An arginine at the end of a strand, just ahead of a loop, is the most distinctive residue of this binding site. The target is a thiamine-binding protein domain-containing protein from Terriglobia, possibly just one domain of it, and the binder is a helical minibinder of 76 residues. All structures and outcomes here are computed: a prediction model's score for the interface, rather than an experiment, decides each comparison.

Target sequence: MVLELTIIPRGRDLSISSDIAGLVKIIEASGLDYRMTAFGTLVEGTWDQLMSLAKECHFEVRKKSERVLTMMRLDDYGERTGEIEGAVSRVEQKLGRAVKK

Starting design: DELRDAVMFFGQYATWLVAISQSYAQDLEDAARRGGSGAPEEMRQIIRDYRNEARSILGHMESTLREIERALEEMA

Backbone model:
Amino acid sequence: MVLELTIIPRGRDLSISSDIAGLVKIIEASGLDYRMTAFGTLVEGTWDQLMSLAKECHFEVRKKSERVLTMMRLDDYGERTGEIEGAVSRVEQKLGRAVKK
Amino acid sequence: DELRDAVMFFGQYATWLVAISQSYAQDLEDAARRGGSGAPEEMRQIIRDYRNEARSILGHMESTLREIERALEEMA
Repeated sequence: MVLELTIIPRGRDLSISSDIAGLVKIIEASGLDYRMTAFGTLVEGTWDQLMSLAKECHFEVRKKSERVLTMMRLDDYGERTGEIEGAVSRVEQKLGRAVKK
Repeated sequence: DELRDAVMFFGQYATWLVAISQSYAQDLEDAARRGGSGAPEEMRQIIRDYRNEARSILGHMESTLREIERALEEMA
């Protein structure tokens, strides 16, 4: 299944690039396939892997902010795997180019 | 490339702006529903906090638009 994850620190001193870099490091350390998009970070894994990862990312941001808004969207396609790479390729074909990172 | 990254970040800032605007709208509704003699000042503080956060996000969006424009001029 794929998780679309967006974690927003609330309050002053919003720095999206610094917070994104920190979260990407946590996601990379999980070993799960991931991709950044305009709407958040896509991560492919099992339910338990994705919930553990989202929890870790949320509470890491919580260390810097007293209020955190975490948005999660799950796409459970059952038996298929590699959907992040396949979905990215389909979007790339429709848009003519793709961005990964 | 720099253009793709800037377009992606503009989208993420837009997503952030929508999300915090909805959250602050809920905070205002909750404060108004609670009422009481302290509600006006609580609501004023919510408005100040929203303005500060929204202004920061909009500043980042403007910066990413300038990066996009620079990238487009380099292509010309």

That arginine is the target's Arg10. The binder's first helix lies against it and the neighboring target residues Ile8, Pro9 and Ile16, while the second helix meets the loop from Gly11 to Leu14. Each variant mutates the binder and is compared with the best design so far.

## Variant 1: Position 24

The binder's Tyr24, in the first helix, rests against the target's Arg10. What happens when Y24D trades the ring for a short acid?

Result: The variant is superior by the score and is carried forward. Asp24 forms a salt bridge with Arg10, which suggests that an opposite charge suits this arginine better than an aromatic ring at this position.

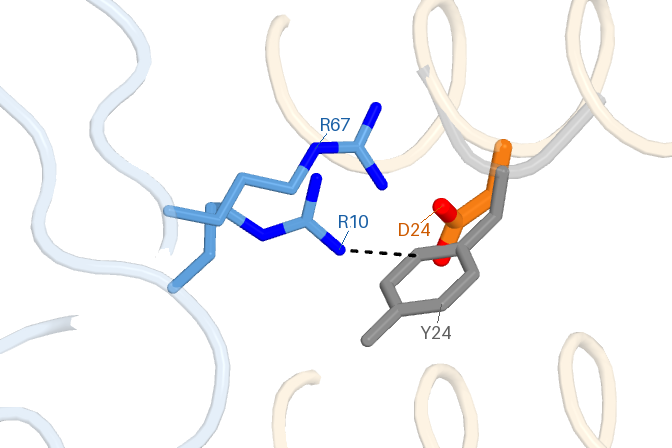
Y24D beside the target's Arg10 and Arg67, with the old side chain gray, the new one orange and target residues blue. In every panel, a dashed line is a polar contact in that particular model; a bond that most other predictions lack is treated as absent in the text.

## Variant 2: Positions 9, 56 and 63

The binder's Phe9 lies against the target's Ile20 and Met36. In the second helix, Ser56 hydrogen-bonds to the backbone of target Leu14, and Ser63 has no steady partner. How does F9I + S56Q + S63E fare?

Result: This combination is superior, and all three mutations stay. Gln56 hydrogen-bonds to the backbone of target Gly11, Arg12 and Leu14, while Ile9 only grazes target Ile16 and Glu63 makes no lasting contact. Glutamine's longer reach along the loop is a plausible cause, though it is not tested alone.

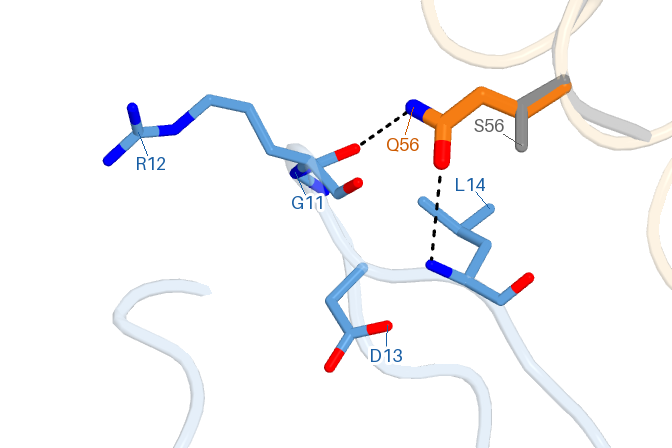
S56Q with the target's Gly11 to Leu14, the old binder overlaid on the new pose.

## Variant 3: Positions 11, 56 and 57

The binder's Gly11 brushes target Ala38, its Gln56 bonds to the loop backbone, and its Ile57 sits against target Leu14. What does G11A + Q56E + I57Q do?

Result: The score rates it far inferior, and the model cannot place the binder with confidence. Glutamate lacks glutamine's hydrogen-bond donor, and a polar residue at 57 is a poorer partner for leucine. Either change could contribute, as could the added methyl at 11.

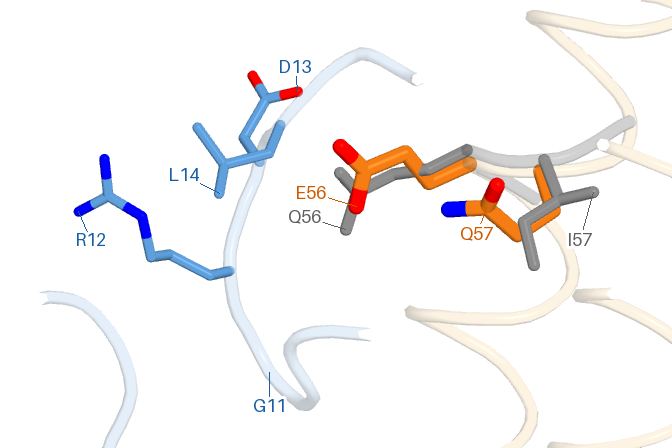
Q56E and I57Q near the target's Gly11, Arg12, Asp13 and Leu14.

## Variant 4: Positions 1, 9, 12 and 18

The binder's Gln12 hydrogen-bonds to the backbone of target Thr37 and touches Ala38. Its Ile9 skims target Ile16, while Asp1 and Val18 have no steady contacts. Where does D1S + I9N + Q12Y + V18T land?

Result: It is inferior by a wide margin. Tyr12 reaches the target's Ile20, Ala38, Phe39 and Gly40, but the Thr37 bond disappears, as does the bond from binder Tyr13 to the target's Ile16 backbone. The large ring may shift the helix, although the other mutations could share responsibility.

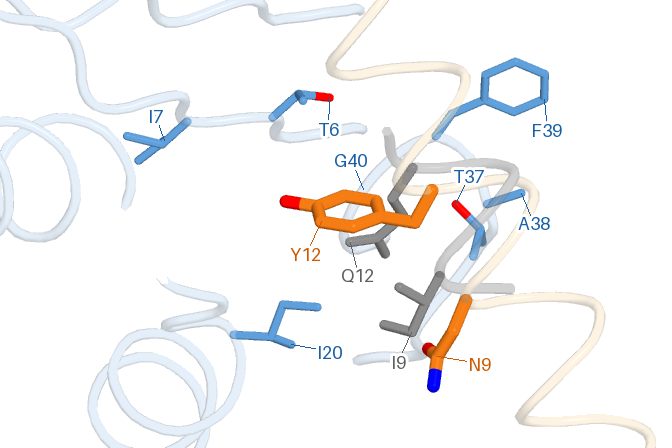
Q12Y and I9N with target residues including Ile20, Thr37, Ala38 and Phe39.

## Variant 5: Positions 12 and 23

The binder's Gln12 still bonds to target Thr37, and its Ser23 hydrogen-bonds to target Arg67. How does Q12I + S23W, with two hydrophobic replacements, compare?

Result: Superior by the score, this becomes the best design so far. Ile12 nestles against the target's Ile16 and Ala38, and Trp23 covers its Leu69. Burying nonpolar surface probably outweighs the lost hydrogen bonds, but the two contributions cannot be separated.

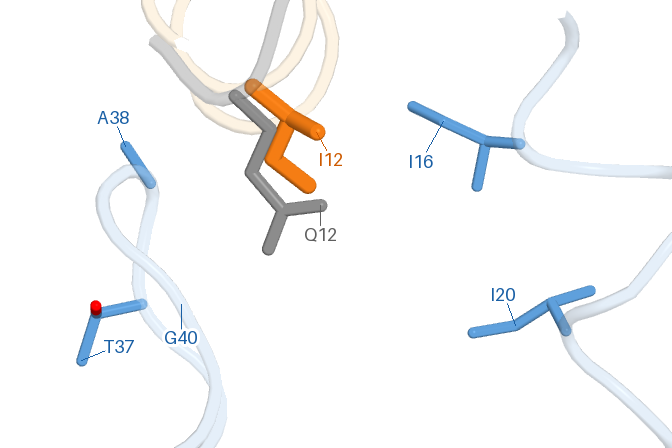
Q12I among the target's Ile16, Ile20, Thr37, Ala38 and Gly40.

## Variant 6: Position 20

The binder's Ile20 leans on the target's Arg10. What follows when I20E puts another acid beside that arginine?

Result: The variant is far inferior, with no reliable pose. Position 20 also lies near the target's Ile8 and Leu69, so a charge here probably becomes buried in greasy surroundings. Unlike position 24, it seems to need nonpolar contact.

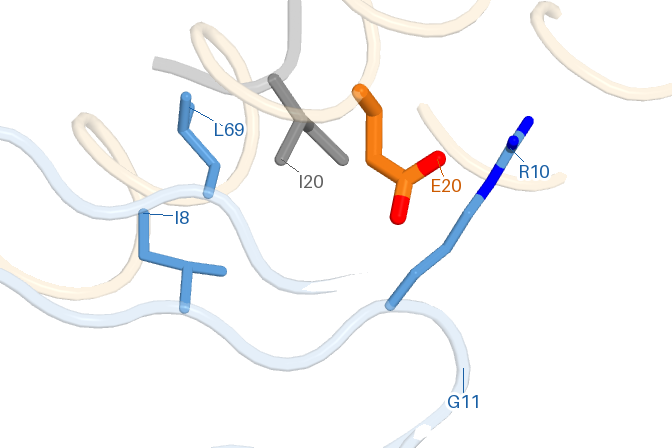
I20E near the target's Ile8, Arg10, Gly11 and Leu69.

## Variant 7: Positions 19, 24, 53 and 57

The binder's Ala19 touches target Met71, and its Ile57 touches target Leu14. Its Asp24 and Glu53 both form salt bridges with target Arg10, and Glu53 also bonds to the target's Gly11 backbone. What comes of A19G + D24E + E53L + I57T?

Result: By the score it is far inferior, and no dependable pose emerges. Leucine cannot make either polar interaction of Glu53, while glycine and threonine offer less hydrophobic surface than the residues they replace. No single cause can be assigned.

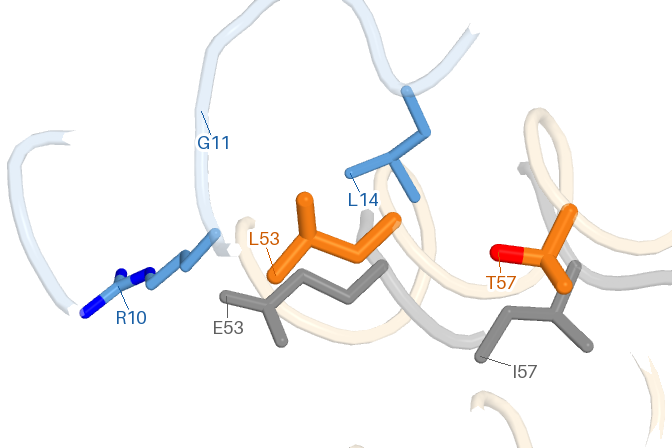
E53L and I57T beside the target's Arg10, Gly11 and Leu14.

## Variant 8: Positions 7, 11 and 17

The binder's Gly11 lies just within reach of target Ala38, while its Val7 and Leu17 make no steady target contact. How does V7I + G11S + L17F perform?

Result: This variant is inferior. Ser11 gains a hydrogen bond to the Ala38 backbone, but the binder's Thr15 loses its own bond there, along with its contact with target Phe39. Serine may be displacing a more useful neighbor, though Ile7 and Phe17 could act indirectly.

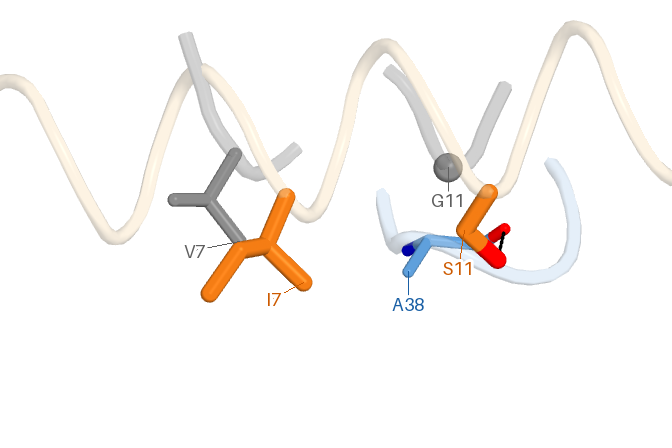
G11S and V7I with the target's Ala38.

## Variant 9: Positions 11, 37 and 45

The binder's Ser37, in a loop, and Gln45, in the second helix, have no regular target partners, and its Gly11 still brushes target Ala38. What about G11S + S37E + Q45R?

Result: The score again finds the variant inferior. Ser11 bonds to Ala38, and binder Thr15 loses the same contacts as before, while Glu37 and Arg45 stay clear of the target. The repeat with different companions points toward G11S as the likely cause.

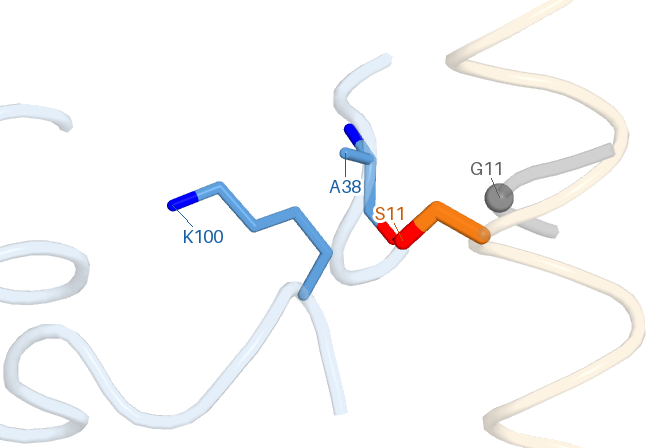
G11S with the target's Ala38 and Lys100.

## Variant 10: Positions 1, 4, 27 and 45

The binder's Asp27 forms a salt bridge with target Arg67, whereas its Asp1, Arg4 and Gln45 lack steady contacts. What is the effect of D1S + R4S + D27L + Q45R?

Result: The variant is superior, and all four mutations are kept. Leu27 only just reaches Arg67, and the other three remain off the interface, so the contacts do not explain the gain. The salt bridge from position 27 appears dispensable.

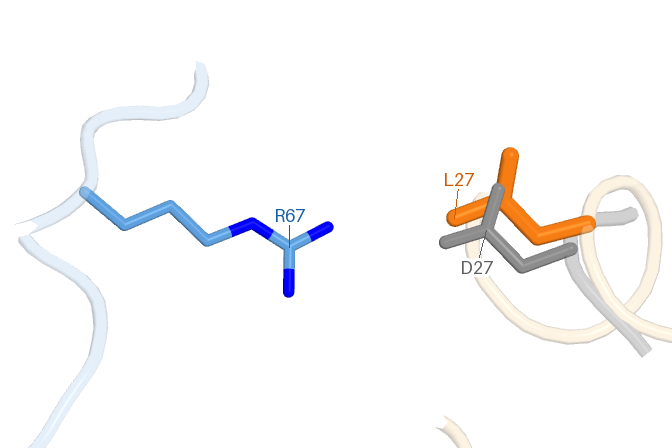
D27L beside the target's Arg67.

## Variant 11: Position 16

The binder's Trp16 spans the target's Ile8, Pro9, Leu14, Ser15 and Ile16. How does the smaller hydrophobic side chain of W16L do?

Result: It is far inferior by the score. Leu16 reaches only Ile8 and Ile16, and the binder's Gln56 loses its bonds to the loop backbone. The broad tryptophan ring probably both fills this patch and holds the loop where the second helix can meet it.

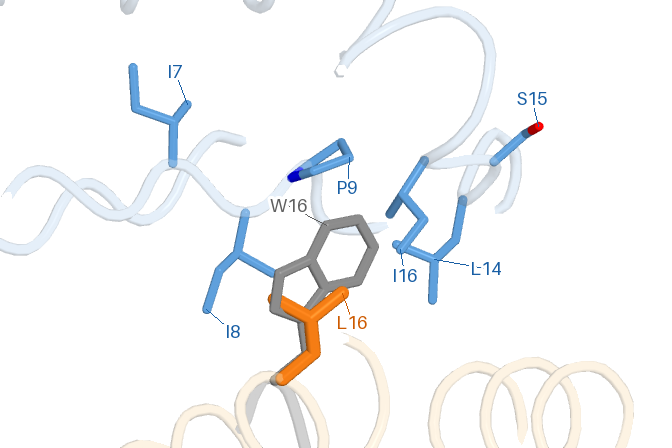
W16L among the target's Ile7, Ile8, Pro9, Leu14, Ser15 and Ile16.

## Variant 12: Positions 24 and 56

The binder's Asp24 now pairs with both Arg10 and Arg67 of the target, and its Gln56 bonds along the loop. What happens when D24Y + Q56S restores the starting residues?

Result: The double reversion is far inferior. Tyr24 offers a hydrogen bond to Arg10 in place of the salt bridges, and Ser56 merely rests on target Leu14. This fits the earlier gains, without revealing which position matters more.

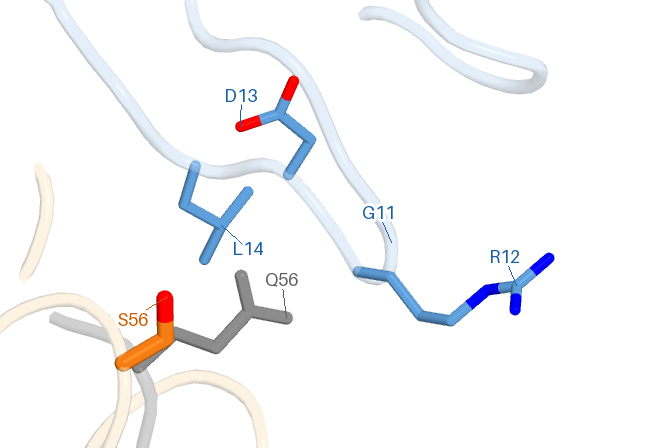
Q56S beside the target's Gly11, Arg12, Asp13 and Leu14.

## Variant 13: Positions 8, 27, 53 and 57

The binder's Met8 lightly touches target Met36 and Ala38, and its Leu27 skims target Arg67. Its Glu53 pairs with target Arg10, and its Ile57 meets target Leu14. How does M8A + L27I + E53K + I57R rank?

Result: It comes out far inferior, and the model settles on no convincing pose. New positive charges near Arg10 would be expected to repel it, though the other changes may add to the loss.

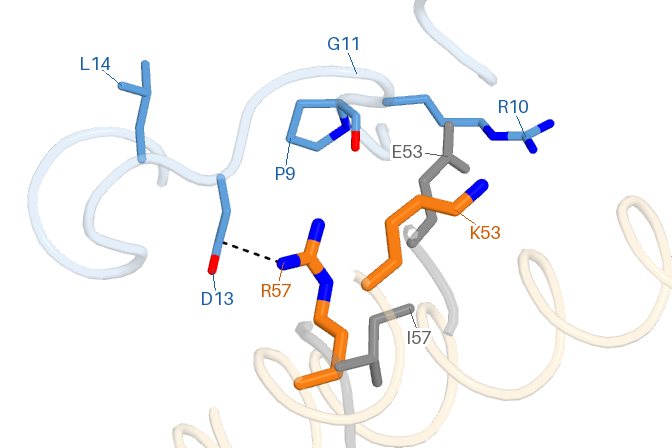
E53K and I57R near the target's Pro9, Arg10, Gly11, Asp13 and Leu14.

## Variant 14: Positions 9, 13, 53 and 60

The binder's Tyr13 and His60 bond to the backbone of target Ile16 and Leu14, respectively. Its Ile9 grazes target Ile16, and its Glu53 pairs with target Arg10. What does I9V + Y13F + E53Q + H60Y yield?

Result: The score places it far below the best design so far. Gln53 hydrogen-bonds to Arg10 and to the backbone of target Pro9 and Arg12, but forms no salt bridge. Tyr60 keeps the Leu14 bond, while Phe13, lacking a hydroxyl, loses the one to Ile16. The missing charge and hydroxyl are both plausible causes.

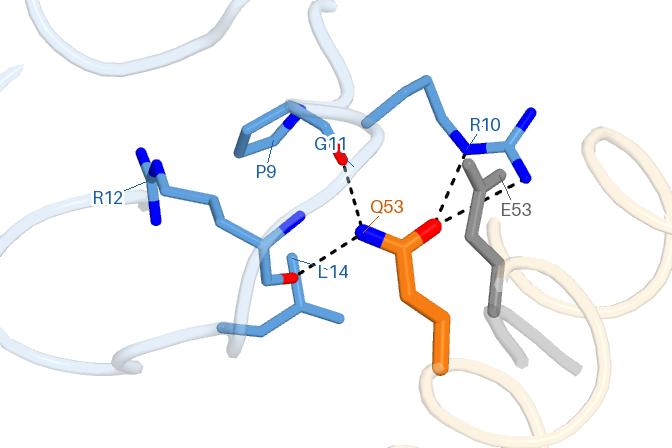
E53Q with the target's Pro9, Arg10, Gly11, Arg12 and Leu14.

## Variant 15: Positions 8, 9 and 53

The binder's Met8 and Ile9 make only glancing contacts, while its Glu53 engages the target's Arg10, Gly11 and Leu14. How does M8R + I9K + E53L turn out?

Result: This variant is far inferior. Arg8 lies against target Met36 and Thr37, and Lys9 brushes target Ser18 and Ile20. Leu53 touches target Arg10 and Ile16, but that packing probably cannot replace the salt bridge and backbone bond.

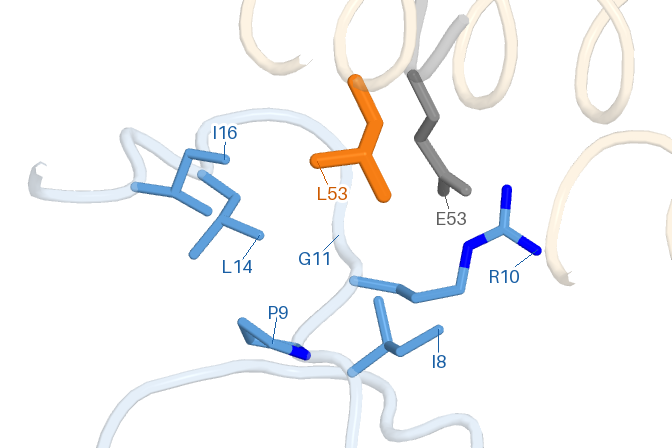
E53L with target residues including Arg10, Gly11, Leu14 and Ile16.

## Variant 16: Positions 9 and 53

The binder's Ile9 sits at the fringe of target Ile16, and its Glu53 holds target Arg10. What do the two arginines of I9R + E53R bring?

Result: The pair is far inferior by the score. Arg9 finds no steady partner, Arg53 bonds only to the target's Pro9 backbone, and the binder's Trp16 loses touch with target Leu14 and Ser15. Every replacement of Glu53 accompanies a large drop, suggesting that its charge matters, although none is made alone.

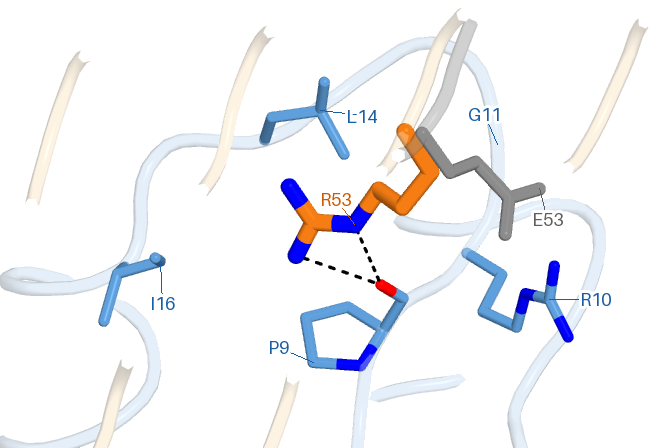
E53R near the target's Pro9, Arg10, Gly11, Leu14 and Ile16.

## What the predictions favor

The overall best is variant 10, which also inherits the mutations of variants 1, 2 and 5. It is far superior to the starting design by the score, and its interface is predicted with confidence.

Final design: SELSDAVMIFGIYATWLVAISQWDAQLLEDAARRGGSGAPEEMRRIIRDYRNEARQILGHMEETLREIERALEEMA

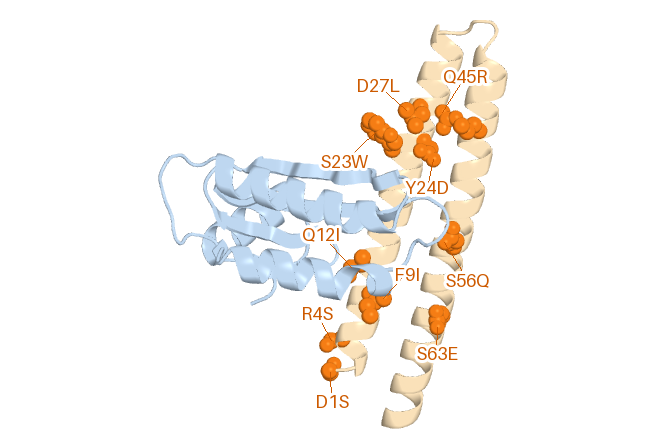
The final complex, with the target pale blue, the binder pale orange and side chains that differ from the start as orange spheres.

The predictions favor a hydrophobic first helix, with tryptophan at binder position 16 over the target's Ile8, Pro9 and Ile16, and a nonpolar residue at 20. Both are supported by single mutations. Ile12, Ala19 and Trp23 extend the binder's nonpolar face to the target's Ala38, Met71 and Leu69.

Around that core, they favor acids at binder positions 24 and 53 to pair with target Arg10, with Asp24 also reaching Arg67. The target's exposed backbone takes hydrogen bonds from the binder's Tyr13, Thr15, Asn52, Gln56 and His60, while binder Ile57 covers target Leu14.

The changes to avoid are shrinking Trp16 and putting an acid at 20. With less certainty, since these come in combinations, the predictions also disfavor removing the negative charge at 53, replacing Gln56 or Ile57, and adding a side chain at binder position 11, where glycine seems to leave room for Thr15 to meet the target.